Designing a minibinder against YtxJ

The target is the bacillithiol system redox-active protein YtxJ from Candidatus Nomurabacteria, possibly one domain of it: MKNFLKPTTLLEIIEHSVKEPVLVFKHSLTCPISAGAYIRMNHGIEKKLIKYPVYIVVVQEKRELSNEIEQILNITHESPQIILIKNKQAIYDASHSDIQVNNIPLK

The starting design is an 88-residue minibinder: NSIKLMLGRNLVGMAEGILEIFPGDKLLEEVLAAAREYVRAAEEYGADSPEAQYYLNRIVEIRDKLLAKYEGDEVIEDFDEVVEELQQ

The predicted pose of the binder on its target:
């Protein structure tokens, strides 16, 4: 997971989103669909196809943070899931097989 | 056994993801098939069964070829990490 940012708090992510758009990737260690999404995201970051910093939230390790993201951003939890956050607001989300690097907005 | 079964299922998911990156790659198609058969054998006979071990050996053989073909590729190294964990 070296290509990902590992957040400690939701505030860290939200404050960062004011400076530049950021992605949150919710990942499950026990889900094959999440394993596939992890591969696509890691490749996208490594090849610089993803233009945003990407925070990884492993649900098994950071359940409270995962719940806060759902509650504060008002995005129903899915795993795997990506959420693009700009100026403290979720502006795009995708889950499961819809997680594709080419679908991530470039703005 | 439940950990090994989980790792096997994750290998299927990873191989599917990698095949989206490298569509049509024969080694990836073969390792995906082997990983699926490993999961089926582990579910039916147990992860330590001779049936499951046969398919694990196939995964390992193909993983070695993938490492040679895609030297230094990050997602192939991610796949290898899980294969090594499954071997333990």
């Amino acid at each position: 997971m070296k290509n990902f940012l590992k957040p400690t708090t939701l505030l860290e992510i939200i404050e960062h989103s004011v400076k530049e758009p950021v992605l949150v990737f919710k990942h499950s260690l026990t889900c094959p669909i999440s394993a596939g999404a992890y591969i696509r995201m890691n490749h996208g970051i490594e090849k610089k196809l993803i233009k945003y910093p990407v925070y990884i939230v492993v649900v098994q390790e950071k359940r409270e943070l995962s719940n806060e993201i759902e509650q504060i951003l008002n995005i129903t939890h899915e795993s795997p899931q990506i959420i693009l956050i700009k100026n403290k607001q979720a502006i795009y989300d995708a889950s499961h097989s819809d997680i594709q690097v080419n679908n991530i907005p470039l703005k | 056994n439940s950990i090994k079964l989980m790792l096997g299922r994750n290998l299927v998911g990873m191989a599917e993801g990698i095949l989206e990156i490298f569509p049509g790659d024969k080694l990836l198609e073969e390792v995906l098939a082997a990983a699926r058969e490993y999961v089926r054998a582990a579910e039916e006979y147990g992860a330590d069964s001779p049936e499951a071990q046969y398919y694990l050996n196939r995964i390992v053989e193909i993983r070695d070829k993938l490492l040679a073909k895609y030297e230094g590729d990050e997602v192939i190294e991610d796949f290898d990490e899980v294969v090594e964990e499954l071997q333990q």

The site is a helical stretch of the target, from Pro32 to Lys47, together with loop residues such as Lys2, Leu29 and Thr30. The binder meets it with helices 1 and 4. Nothing here has been assayed: every structure and every effect on binding is a model's prediction. Each step alters the baseline, the best design up to that point.

Step 1. G17D adds an acid to binder helix 1, where Gly17 only grazes the target's Gly36, Ile39 and Arg40. For this variant, binding probably deteriorates sharply, and no reliable complex is found. The likely reason is that the gap is too tight and too nonpolar for a carboxylate, despite the nearby arginine.

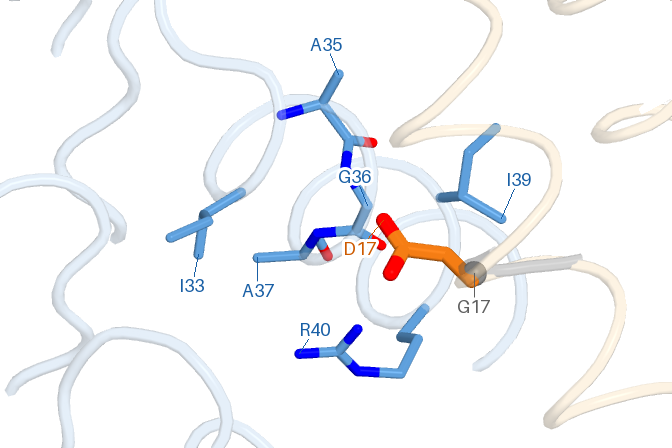
G17D overlaid on the baseline pose near target Gly36, Ile39 and Arg40, with the old side chain gray, the new one orange and target residues blue. Here and below, any dashes link polar atoms that lie close in one sampled model; the discussion ignores those that don't recur across predictions.

Step 2. D78K reverses the charge of Asp78, which hydrogen-bonds from helix 4 to the target's Asn42. With this substitution, the binder is expected to fall far short of the baseline. Lys78 lies against the target's Tyr38 but loses the hydrogen bond, which suggests that this packing is a poor substitute for a short acceptor.

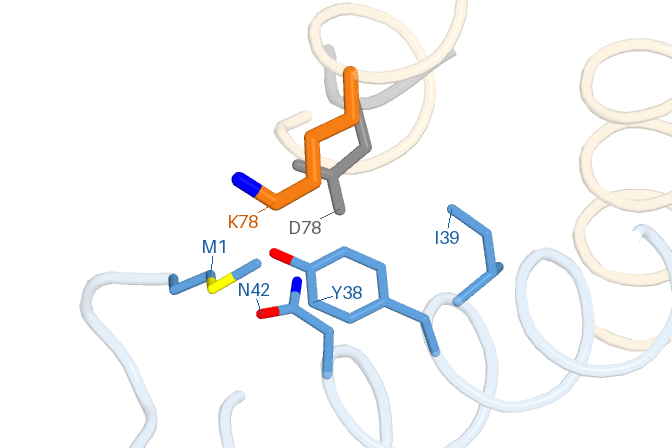
D78K with target Tyr38, Ile39 and Asn42.

Step 3. R9Y replaces Arg9 of helix 1, which just brushes the target's Pro32. The likely effect is much weaker binding. The model cannot place the binder with confidence, and so faint an original contact does not explain why.

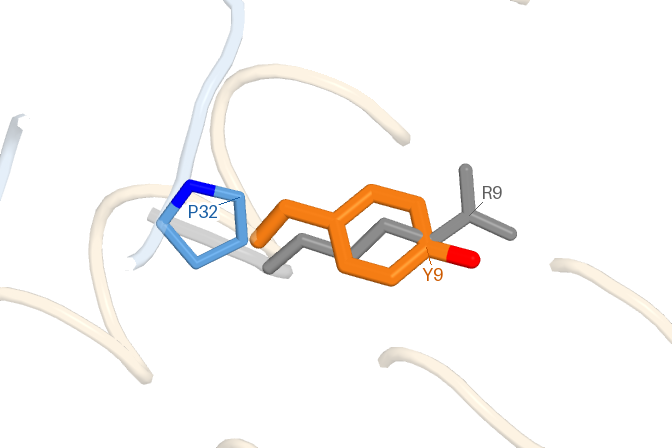
R9Y beside target Pro32.

Step 4. R9Y's neighboring position takes N10W, removing a helix 1 asparagine that hydrogen-bonds to the backbone of target Leu29 and rests on Ala35. The prediction is a far worse binder, with no dependable pose. A large indole probably cannot fit where the small amide reaches the target's backbone.

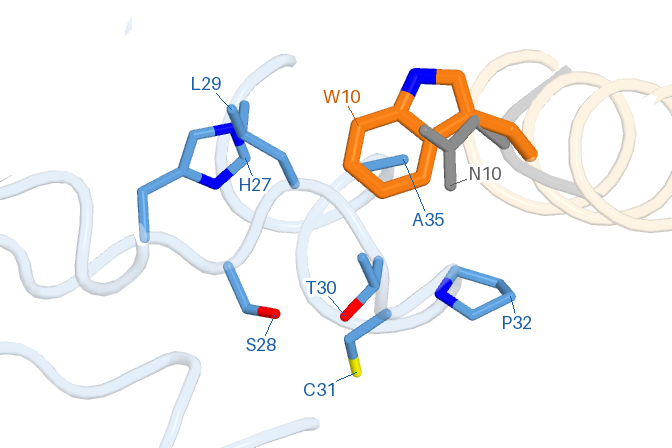
N10W with target Leu29, Thr30, Pro32 and Ala35.

Step 5. D73E lengthens Asp73, a binder loop residue with no steady target contact. When it is introduced, the modelled complex is tighter. Glu73 forms a salt bridge with the target's Lys47, presumably because the extra methylene brings the charge within reach, and binder Glu74 gains a hydrogen bond to target Asn3. D73E joins the baseline.

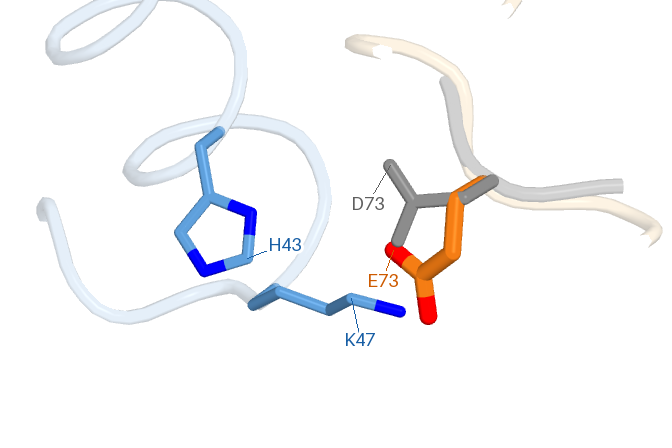
D73E with target His43 and Lys47.

Step 6. E74D shortens Glu74 in helix 4, which forms a salt bridge with target Lys2, hydrogen-bonds to Asn3 and sits near the like charge of Glu46. The model expects binding to hold. Asp74 keeps all of these and packs against Glu46, with small contact shifts elsewhere. Either acid seems to offer the same mix of attraction and repulsion, and Glu74 stays.

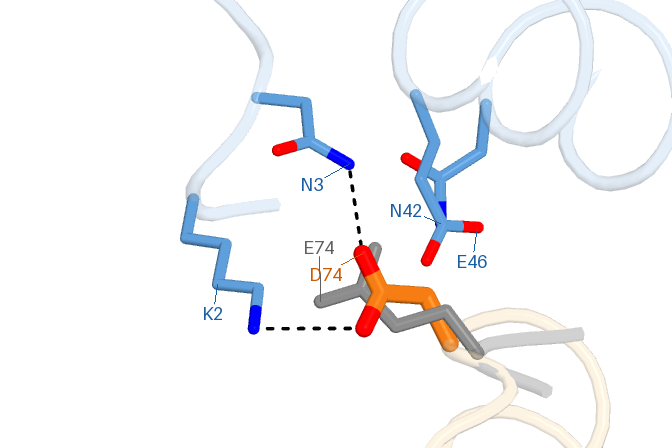
E74D with target Lys2, Asn3, Asn42 and Glu46.

Step 7. M14L changes Met14, which packs from helix 1 against the target's Ala35 and Ile39. For this variant, binding probably deteriorates severely, and no convincing pose emerges. Leucine is also hydrophobic, so shape is the likely problem: its branched chain may not follow the path of a flexible methionine.

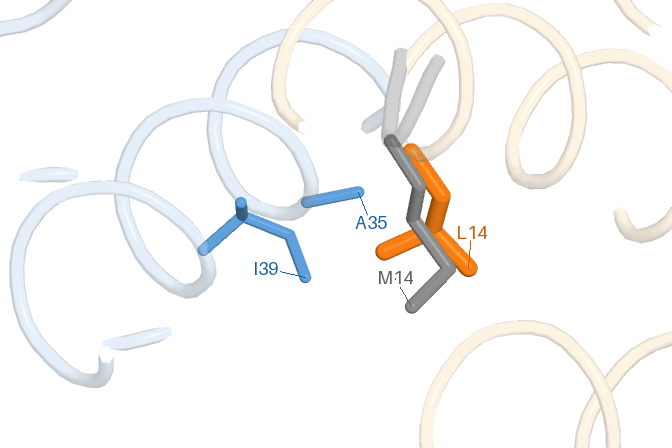
M14L with target Ala35 and Ile39.

Step 8. D78E lengthens Asp78, the hydrogen-bond partner of target Asn42, while keeping its charge. A binder carrying it is predicted to underperform the baseline. Glu78 still bonds to Asn42 and adds both a hydrogen bond and packing with target Tyr38, but binder Met14 loses contact with target Ala35. The longer chain may nudge helix 1 out of place, so added local contacts need not help the whole interface.

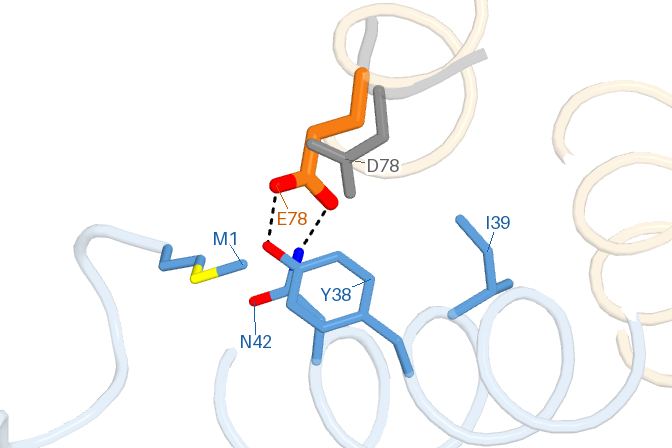
D78E with target Tyr38, Ile39 and Asn42.

Step 9. I21N puts a polar amide in place of Ile21, which rests on the target's His43 from helix 1. The likely effect is that binding gets far weaker. Asn21 makes no lasting contact and the binder adopts a different pose, suggesting that the isoleucine helps set its orientation.

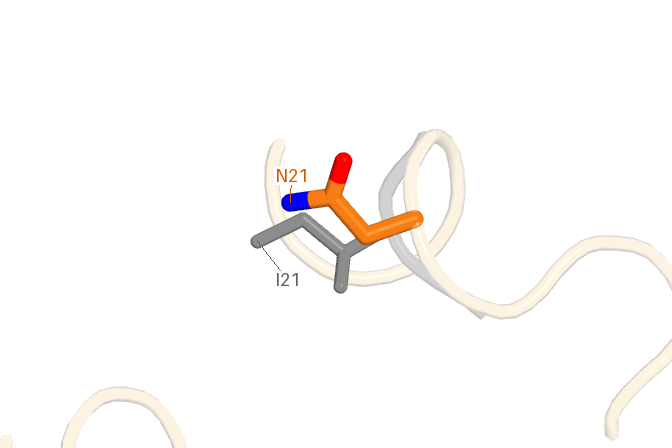
I21N, with the old binder overlaid on the variant's pose and no target residue near enough to draw.

Step 10. I18K brings a charge to helix 1, where Ile18 packs against target Ile39. The computed result is a much worse binder that cannot be reliably placed. Lysine probably disrupts the hydrophobic cluster around Ile39, where its charge would be costly to bury.

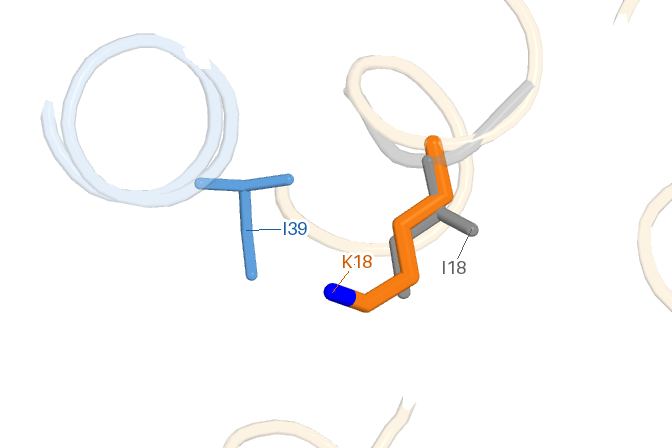
I18K overlaid on the baseline pose beside target Ile39.

Step 11. E20R reverses the charge of Glu20 in helix 1, which packs and forms a salt bridge with target Arg40 and hydrogen-bonds to Gln100. When it is introduced, the predicted complex is far weaker and has no trustworthy pose. Repulsion between the new arginine and Arg40 is a plausible cause.

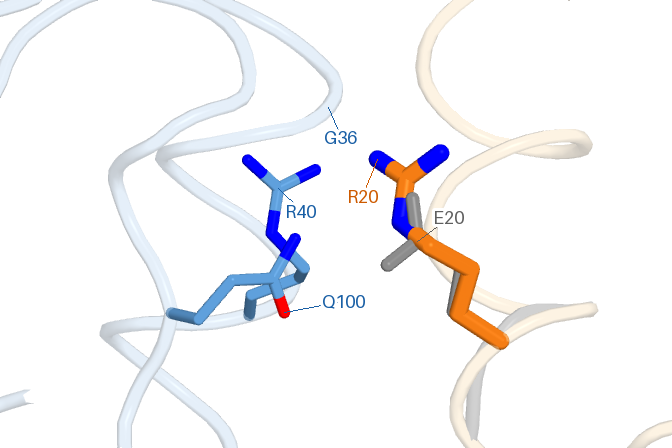
E20R overlaid on the baseline pose with target Gly36, Arg40 and Gln100.

Step 12. E20L makes the same Glu20 nonpolar at its meeting with target Arg40 and Gln100. The model expects binding to fall steeply. Leu20 only skims Arg40, while binder Glu74 trades its bond to target Asn3 for packing on Glu46. Since a neutral residue also does poorly, repulsion cannot be the whole story; this polar edge seems to suit an acid.

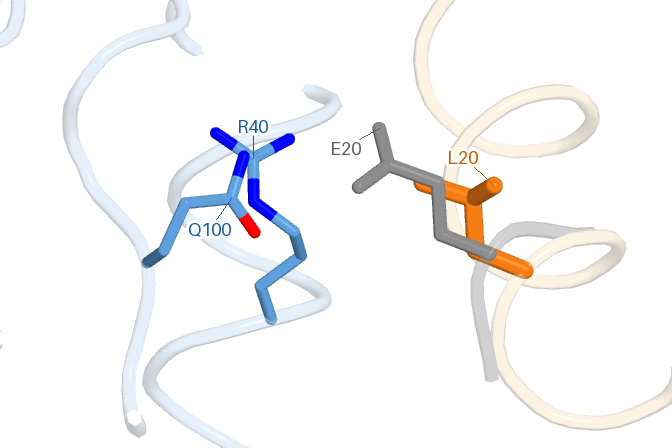
E20L with target Arg40 and Gln100.

Step 13. I21M swaps Ile21, on target His43, for a longer, unbranched hydrophobe. For this variant, binding probably deteriorates greatly. Met21 spreads over target Ile39, Arg40 and His43, but binder Glu20 loses its bonds to Arg40 and Gln100, and Glu74 its salt bridge to Lys2. Taken with I21N, this suggests that the position needs isoleucine's compact shape as well as its nonpolar character.

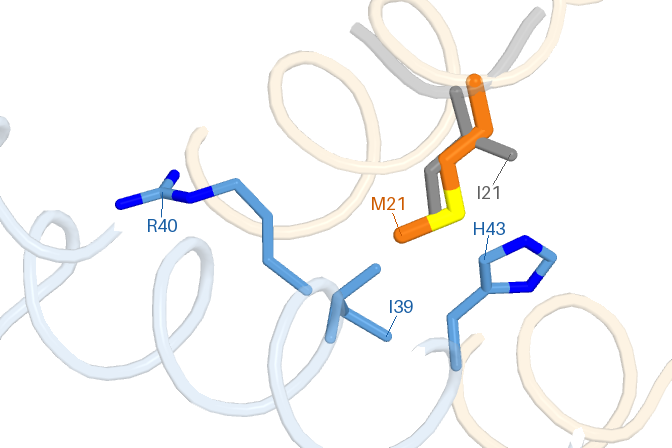
I21M with target Ile39, Arg40 and His43.

Step 14. G17A adds a methyl group to Gly17, which lightly touches target Gly36, Ile39 and Arg40. With it included, the binder is expected to outbind the baseline. Ala17 packs against Gly36 and Ile39, binder Asp78 settles onto target Tyr38 and Ile39, and Glu74 onto Glu46. The methyl probably fills a gap that cannot take aspartate, and alanine also favors a helix. Glu74 loses its bond to Asn3, and Glu20 its bonds to Arg40 and Gln100, so those bonds alone may not explain the preference for Glu20. G17A is carried forward.

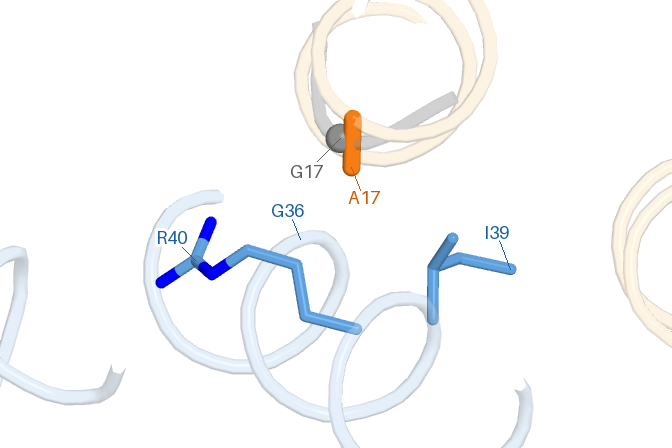
G17A with target Gly36, Ile39 and Arg40.

Step 15. E61A trims Glu61 in helix 3, which has no stable contact with the target. The likely effect is that binding gets neither stronger nor weaker. Ala61 makes no steady contact either, as fits a position outside the interface, and the baseline keeps Glu61.

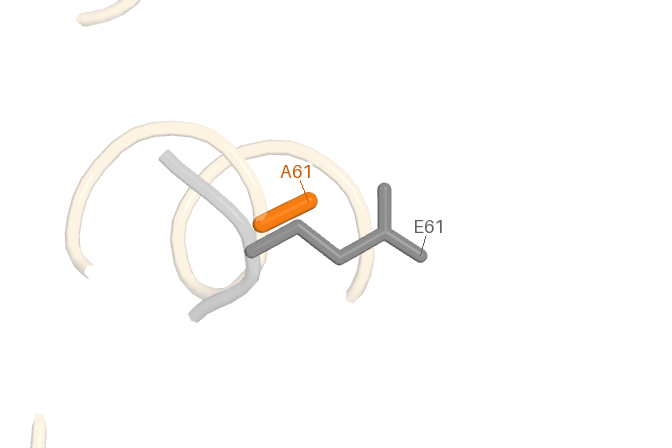
E61A, with no target residue near enough to draw.

Step 16. E74V removes the charge of Glu74, which now forms a salt bridge with target Lys2 while packing against the like-charged Glu46. The prediction is a better binder. Val74 gives up the salt bridge and packs against target Asn42 and Glu46. Relief of the repulsion, which aspartate retained, probably combines with this packing to outweigh the loss. E74V enters the baseline.

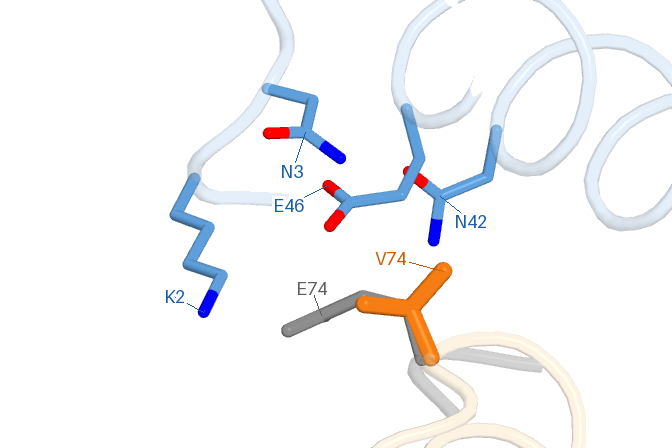
E74V with target Lys2, Asn3, Asn42 and Glu46.

Step 17. V74I slightly enlarges Val74, which lies against target Asn42 and Glu46. When it is introduced, the modelled complex is about as tight as before. Ile74 touches the same residues, so the extra carbon appears to be tolerated without adding anything. Val74 stays.

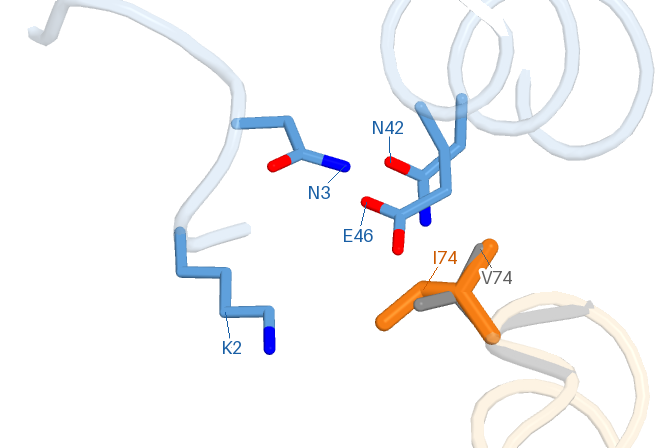
V74I with target Lys2, Asn3, Asn42 and Glu46.

The best design carries G17A/D73E/E74V, has a confidently modelled interface, and is predicted to bind far better than the start: NSIKLMLGRNLVGMAEAILEIFPGDKLLEEVLAAAREYVRAAEEYGADSPEAQYYLNRIVEIRDKLLAKYEGEVVIEDFDEVVEELQQ

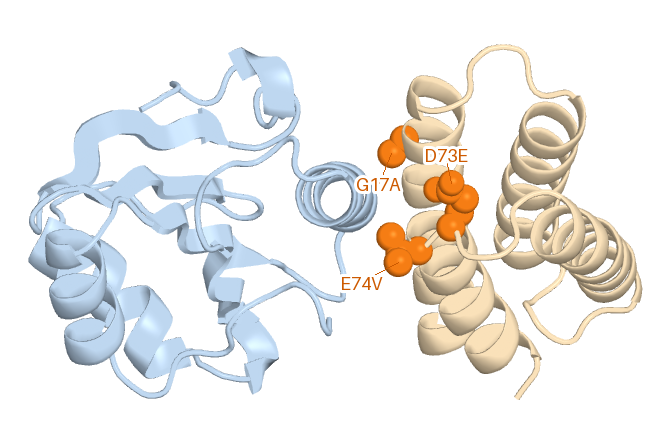
The final complex, with the target pale blue, the binder pale orange and the side chains that differ from the start as orange spheres.

The predictions favor a closely fitted nonpolar face over the target's Ala35, Gly36, Ile39 and His43. On the binder, that means flexible Met14, small Ala17, and branched Ile18 and Ile21. Met6 on target Thr30 and Val75 on Ile39 and His43 also contribute contacts, though neither is varied here.

Around that face, the model favors binder Asn10 for the backbone of target Leu29, short Asp78 for Asn42, the longer Glu73 for Lys47, and uncharged valine or isoleucine at position 74 beside Glu46. Arg9 and Glu20 are best retained, although the final contacts do not show why. The predictions argue against charge at binder positions 17 and 18, aromatic bulk at 9 and 10, longer chains at 78, an acid at 74, and even the conservative-looking M14L and I21M.